Minibinder design against an RNA 2',3'-cyclic phosphodiesterase

The target was the RNA 2',3'-cyclic phosphodiesterase from Colwelliaceae.

Target sequence: MSRYFIALDISTQSKQAIAQWRSEHLNEKINNAKAIPWANFHITLVFIGQLSSDSYNELIAALSKALPHGQHSQHELLLSHIGLFSKPKVLYIGLSDTPDWLSSLQQHIHDISQRFLEGPQHTKYLPHLSIYRKATSQPEFHTKLSMPLTIKSFSLYQSISSHSGVKYFPKKTWLMS

Starting binder sequence: QLSPEELRRRVAEELRRRLAELAREEDEDAQYILEYFYEEVDDDDDDDGDGPIGNLVREYDVDVDAVVREFFARRAR

Structure prediction before any mutation:
């Protein structure tokens, strides 16, 4: 099974730091939940779904045309708290405040992508990084989380499911402006 | 013995039911529904004793995207 989403690129070093923090503070407090492999950590901007070859090429062309070129910059996020999406049973790390650059980027990419999306488009963006699935309760947590992430790029990812699990492959990368 | 076609149909019906459950709440944003629906389809964990729906989807080659398209087409009417 193959599908696509657009997400912030998180460095391997940052993913490993998040996994280390999770191991130190949460692993013994989470019964029956399943840890998301740290290699799969991501912060989604827009979920796409499956694309035909033509739509795939059209989406990449539209994104590349609309995005500025030439300048490299970096932005920061602050991972600040734990939350639970109770219906899908997902424990996640959230942000203290969604920075304006992130909200603007997400809206821009969503506007470019919207003709490729399924269903109603009532966008309420809640940036998050999932760390456990099959989680039925939020653990008690007394240590403050304050972990900055540096973001330099975002990518179109292909999600490929197999008997050995899901893997995410960057197909096209755009640098932050 | 159920045919492969009947098994595929039953798995597709179960996917539709799970989509409807995710969409039951006031927040019918398709991005929210689809992100978590596909996480459930991607689940390959056999440790729980019940095979996840994703294993059945893969085994019977279920067209998940057709299920999704039909689900949202029906709701748009």

All structures and binding outcomes described here were computed, and none was measured in an assay.

1. By the model's reckoning, the D29A, Y38A, R58D variant was a weaker binder than the baseline, which was the starting design. The model could not place it reliably on the target. In the baseline, Y38 on the binder's second helix lay against target R3 and F47, loop residue D29 rested on target H122, and R58 on the third helix had no consistent partner. Alanine cannot cover the surface that a tyrosine ring does, so Y38A was a plausible cause, although it was not tested alone.

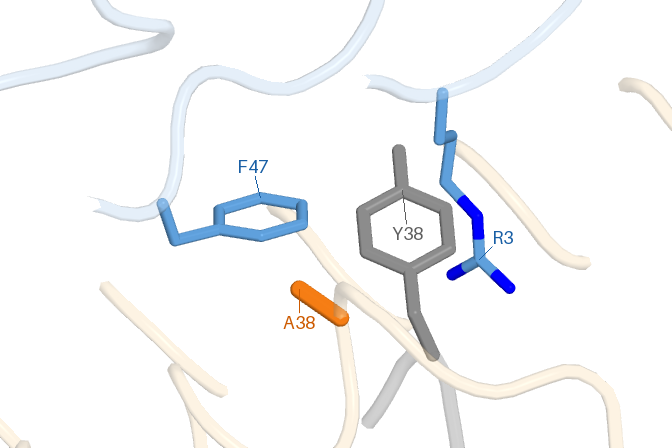
Y38A beside target R3 and F47, with the old side chain in gray, the new one in orange and the target's residues in blue. Each close-up shows one of several predicted models, with close polar atoms joined by dashes; the description keeps to bonds found in a majority of the models.

2. With A30K, E35K and Y38G, the binder was predicted to underperform the baseline. Again no dependable pose emerged. All three positions lay on the second helix, where A30 had fitted against target P120 and E35 had grazed target T44, F47 and H128. Lysine added bulk at one site and reversed the charge at the other, while glycine removed the Y38 ring and tends to loosen helices. Any of these could have done harm.

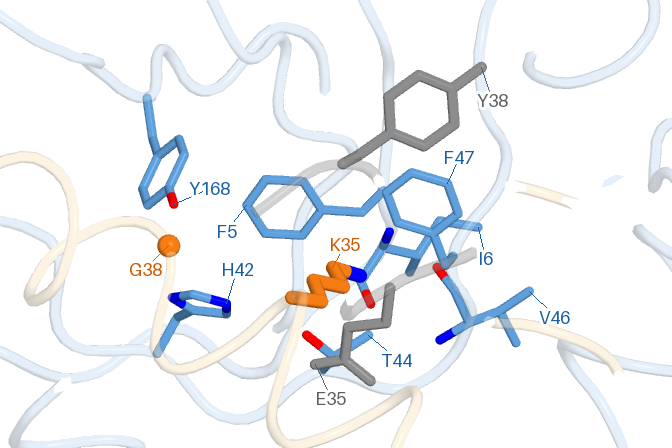
E35K and Y38G, overlaid on the earlier design's pose, near target residues including H42, T44 and F47.

3. Per the model, binding after R24E and Y36F moved upward relative to the baseline. R24, on the first helix, had made no lasting contact, whereas E24 formed a salt bridge with target K87. On the second helix, Y36 had packed against target F85, P88 and V90 and hydrogen-bonded to H128. F36 gave up that bond but packed against the same residues, H128 included. The pose shifted, and binder L22 came to rest on target P88. An acid facing a lysine and a nonpolar ring in a hydrophobic patch both made chemical sense, but their contributions could not be separated. This variant became the baseline.

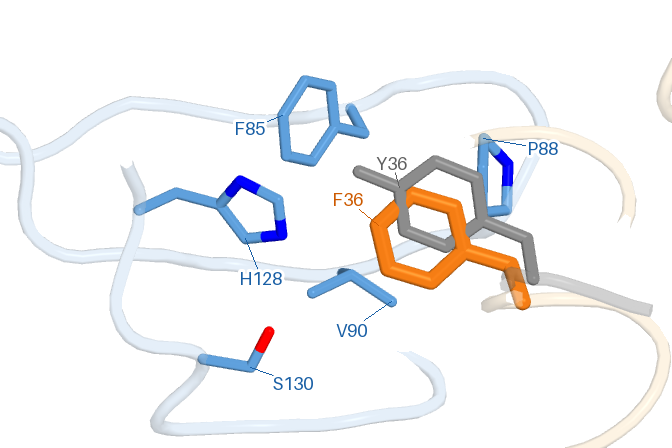
Y36F among target F85, P88, V90, H128 and S130.

4. For the E21Q, D50H variant, binding to the target was predicted to persist essentially unchanged. E21, on the first helix, had only brushed target K87, and Q21 made no regular contact. Binder loop position 50 had no steady partner with either side chain. F36 lost its packing on target H128 at no evident cost. Neither acidic charge appeared essential, and the baseline was kept.

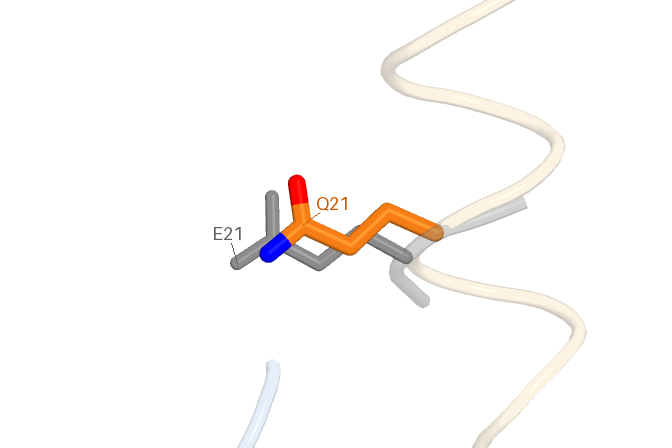
E21Q, with no target residue near enough to be drawn.

5. L22K and D45E: modelled binding deteriorated sharply versus the baseline. The variant had no trustworthy pose. L22 had packed on target K87 and P88, and loop residue D45 had formed salt bridges with target K34 and K134. Lysine at 22 replaced a hydrophobic side chain with a positive charge next to a target lysine, whereas glutamate at 45 kept the charge and only lengthened the reach. L22K was therefore the likelier culprit, by inference alone.

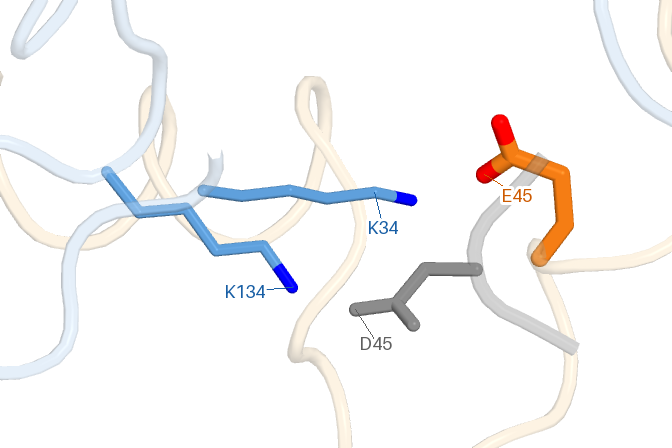
D45E, overlaid on the earlier design's pose, with target K34 and K134.

6. The D27Q variant was set against the baseline, and its predicted binding was superior. This loop position had no stable target contact before or after, so direct contacts did not explain the gain. Nearby, binder A30 gained a backbone-to-backbone hydrogen bond with target P120, and Q31 packed on target F47. Binder Y38 lost a hydrogen bond to target E118, but D65 was also relieved of a close, like-charge approach to that glutamate. Removing a charge from the acidic loop may have let the binder settle differently. D27Q was carried forward.

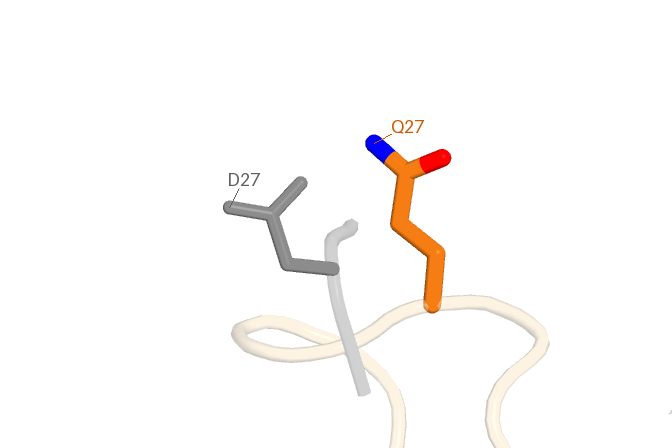
D27Q, with the earlier binder overlaid on the variant's pose and no target residue close enough to show.

7. The model judged the E24W variant a weaker binder than the baseline. Tryptophan still packed on target K87 but could not form the salt bridge that glutamate had made. Because this mutation stood alone, it suggested that charge pairing was worth more here than a large aromatic surface. E24 stayed.

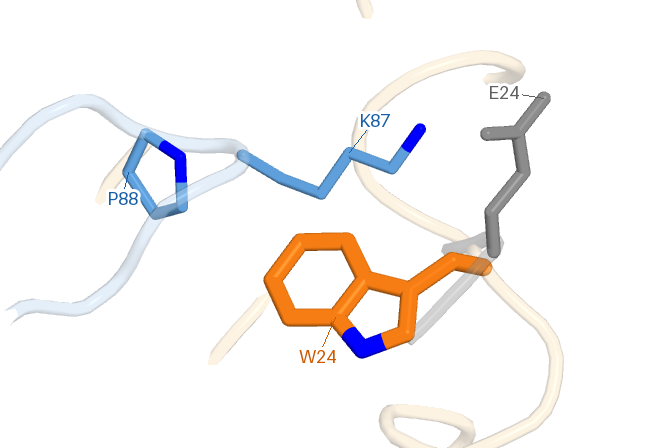
E24W next to target K87 and P88.

8. With D65S, the binder was predicted to perform much like the baseline. D65, on the fourth helix, had formed a salt bridge with target R3 and a hydrogen bond with Q50, while the shorter serine only skimmed target Q50 and E118. Elsewhere, binder D29 and Y38 gained hydrogen bonds to target H122 and E118, respectively, and binder A30 and E35 lost theirs to P120 and H128. The gains may have offset the losses, and the salt bridge seemed dispensable. The mutation was not adopted from this variant.

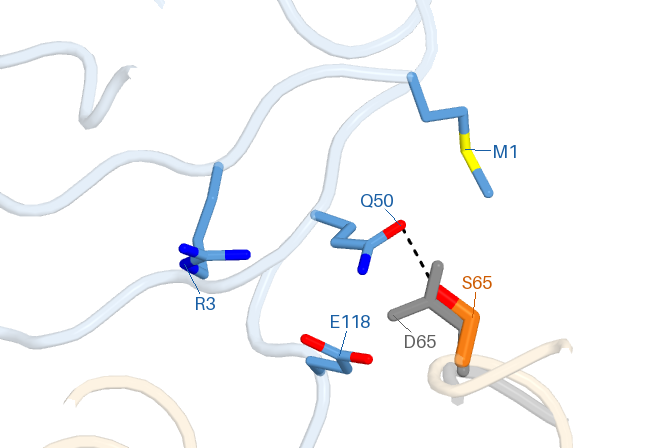
D65S with target M1, R3, Q50 and E118.

9. After D44P and R77Q, computed binding rose relative to the baseline. In the loop following the second helix, D44 had packed on target H163, and P44 extended that contact to G165. Proline restricts the backbone and offers a small nonpolar ring, which may have steadied this stretch against the target's loop. Position 77, at the binder's C-terminus, had no persistent contact in either form. The contacts pointed toward D44P without isolating it, and both mutations entered the baseline.

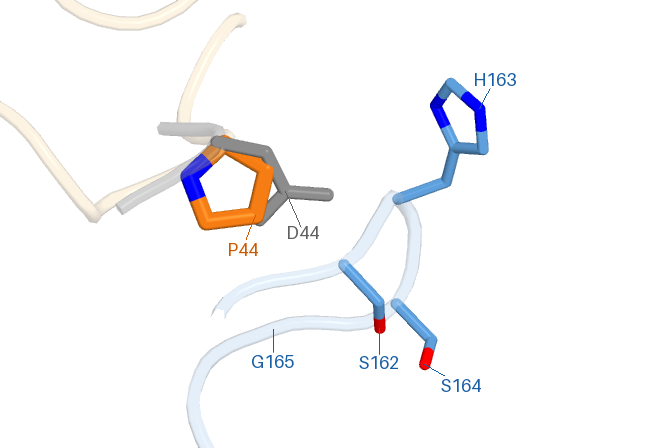
D44P beside the target loop of S162, H163, S164 and G165.

10. For the L22W, F36L, V64D variant, predicted binding fell steeply. No pose could be assigned with confidence. Both L22 and F36 had packed around target P88, with L22 also touching K87 and F36 touching F85 and V90. Enlarging one side chain while removing the other's aromatic ring could have spoiled that fit. V64 had no regular target contact, but an aspartate there might have destabilized the fourth helix. The damage could not be assigned to one mutation.

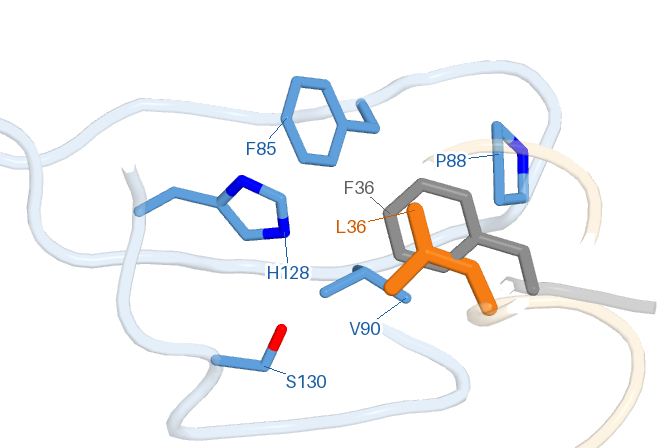
F36L among target F85, P88, V90, H128 and S130.

11. D29N, D45N and D48E: modelled binding declined versus the baseline. All three were loop mutations. D29 had hydrogen-bonded to target T123, whereas N29 made only glancing contact with target F85 and L126. Neutral N45 lost the salt bridges to target K34 and K134, making a backbone hydrogen bond to K34 instead. E48 did reach K134 to form a salt bridge, where D48 had scarcely touched it. That new pairing apparently failed to make up for the other changes, which included binder Y32 leaving target F85 and P88.

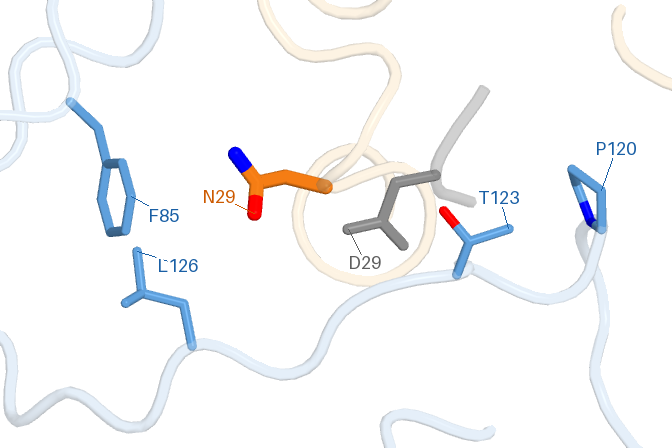
D29N with target F85, P120, T123 and L126.

12. Compared with the baseline, the L34I variant had inferior predicted binding. Both isomers packed on target F47, but neighbors on the second helix rearranged. Binder A30 lost target G119, Q31 lost V46, and Y32 traded P88 for L126 and H128. Isoleucine branches closer to the backbone and suits helices less well than leucine, which may have altered how this helix sat. Equal size and hydrophobicity were not enough, and L34 was retained.

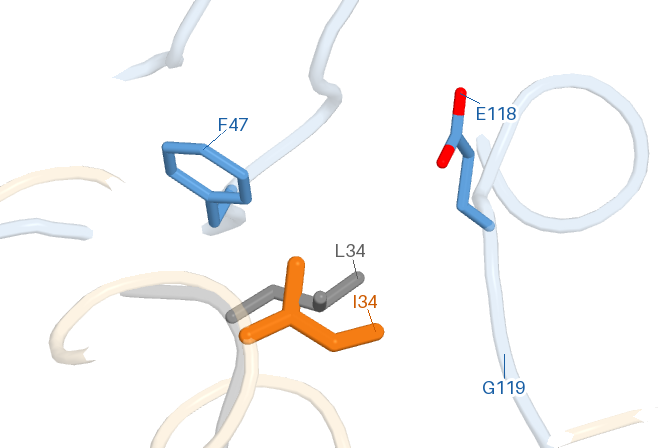
L34I near target F47, E118 and G119.

13. In the model's estimate, the E28T, R58N variant bound more weakly than the baseline. Loop residue E28 had lightly touched target P120 and H122, and T28 just reached target F85. R58 had made marginal contact with target S161, which N58 did not keep. The clearer changes lay elsewhere: binder E25 gained packing on target F85 and hydrogen bonds to the backbone of S86 and K87, while L22 lost its packing on K87 and Q31 its hydrogen bond to the F47 backbone. These mixed changes did not settle the cause.

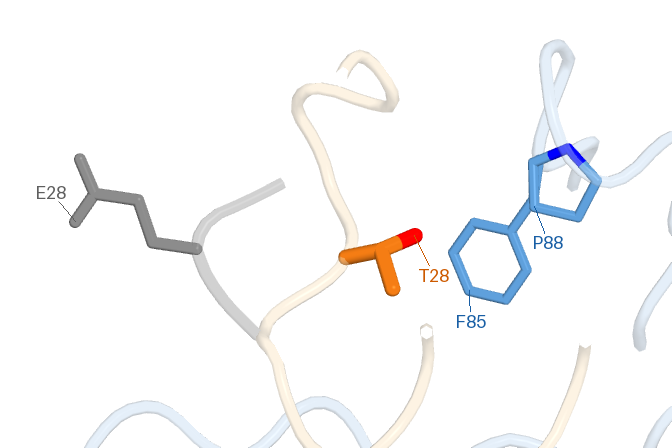
E28T with target F85 and P88, the earlier binder overlaid on the variant's pose.

14. With E21A, the binder was predicted to underperform the baseline by a wide margin. Both side chains were only at the fringe of target K87, so the position's own contacts did not account for the drop. Binder R18 lost its hydrogen bond to the K87 backbone, A30 lost its packing on target G119, and D65 moved close to the like-charged target E118. Since glutamine had been tolerated in variant 4, a long polar side chain at 21 may have mattered more than its charge, perhaps by helping to position R18.

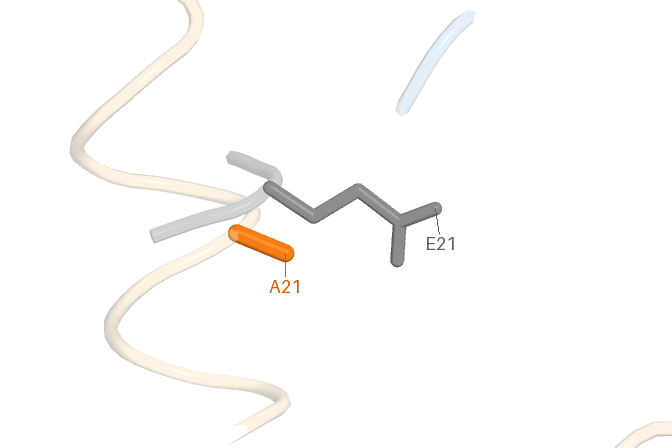
E21A, with no target residue within drawing distance.

15. Per the model, E28L, E39L and D65S moved binding above the baseline. Where E28 had hardly touched the target, L28 packed on target F85 and L126. On the second helix, L39 kept the packing of E39 on target R133 and added V166. S65 gave up the salt bridge to target R3 and hydrogen-bonded to Q50. Binder E25 also gained contacts with target F85 and the S86 backbone, but it had done so in the weaker variant 13 too. D65S alone had been neutral on an earlier baseline, so the leucines' added hydrophobic contact was the more likely source of the gain. All three mutations were carried forward.

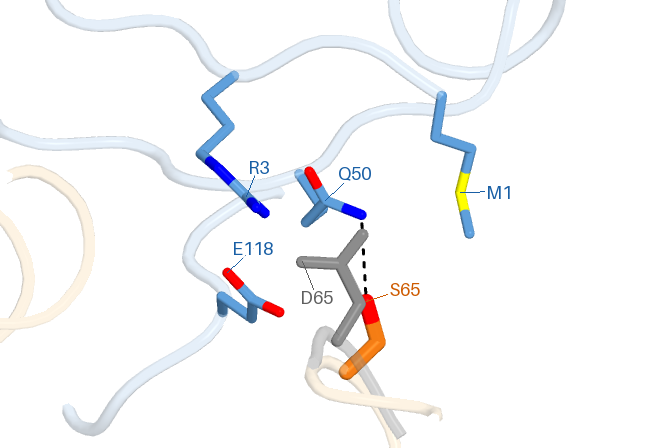
D65S shown with target M1, R3, Q50 and E118.

16. For the E25D, Y32Q, E35Q variant, binding was predicted to deteriorate. In the baseline, binder Y32 packed on target T44, L45, H122 and Y125 and hydrogen-bonded to Q106 and the L45 backbone. Q32 merely brushed target F85, L126 and H128. Q35 still packed on target F47 but lost the hydrogen bonds of E35 to H42 and T44. The shorter D25 kept its bonds to the target's S86 and K87 backbone but no longer packed on F85 or P88. Every mutation shed contacts, and the loss of the tyrosine ring looked the most costly, though it was not isolated.

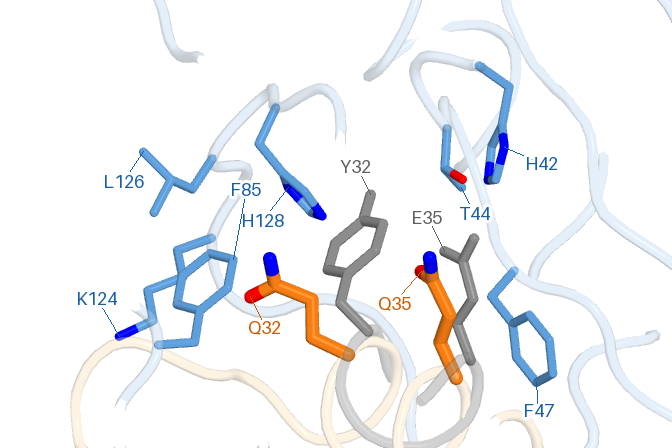
Y32Q and E35Q among target residues including H42, T44, F47, F85, L126 and H128.

The best design overall was variant 15, which carried R24E, D27Q, E28L, Y36F, E39L, D44P, D65S and R77Q. It was predicted to bind far better than the start, with a confidently modelled interface.

Final binder sequence: QLSPEELRRRVAEELRRRLAELAEEEQLDAQYILEFFYLEVDDPDDDDGDGPIGNLVREYDVDVSAVVREFFARRAQ

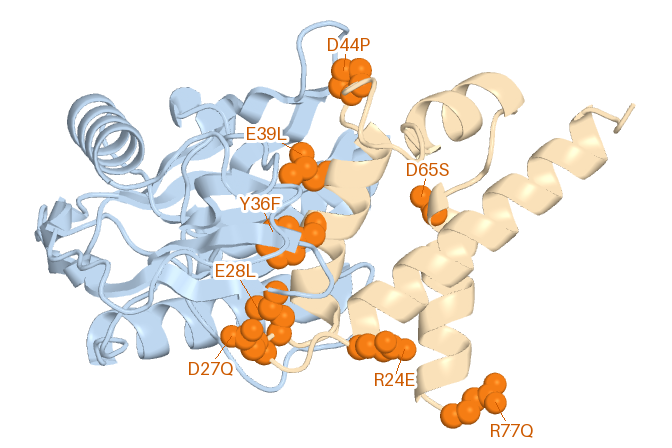
The final complex, with the target in pale blue, the binder in pale orange and the side chains that differ from the start as orange spheres.

For this target, the predictions favored a second helix rich in aromatic and nonpolar side chains. Binder F36 met target F85, P88 and V90, binder L34 and Y38 covered target F47, and binder Y32 combined packing with hydrogen bonds near target L45 and Q106. Leucines at 22, 28 and 39 added contact with target P88, with F85 and L126, and with V166, respectively. Proline at 44 fitted against target H163 and G165.

The predictions also favored acids facing the target's basic residues: binder E24 with K87, D42 with R3, D43 with R133, D45 with K34 and D48 with K134. Binder E25 and E35 supplied hydrogen bonds, while neutral glutamine was preferred to aspartate at 27. The clearest mutations to avoid, each tested alone, were alanine at 21, tryptophan at 24 and isoleucine at 34. Replacing L22 or D45, or removing the rings at 32, 36 or 38, also accompanied weaker predicted binding, though only in combination with other mutations.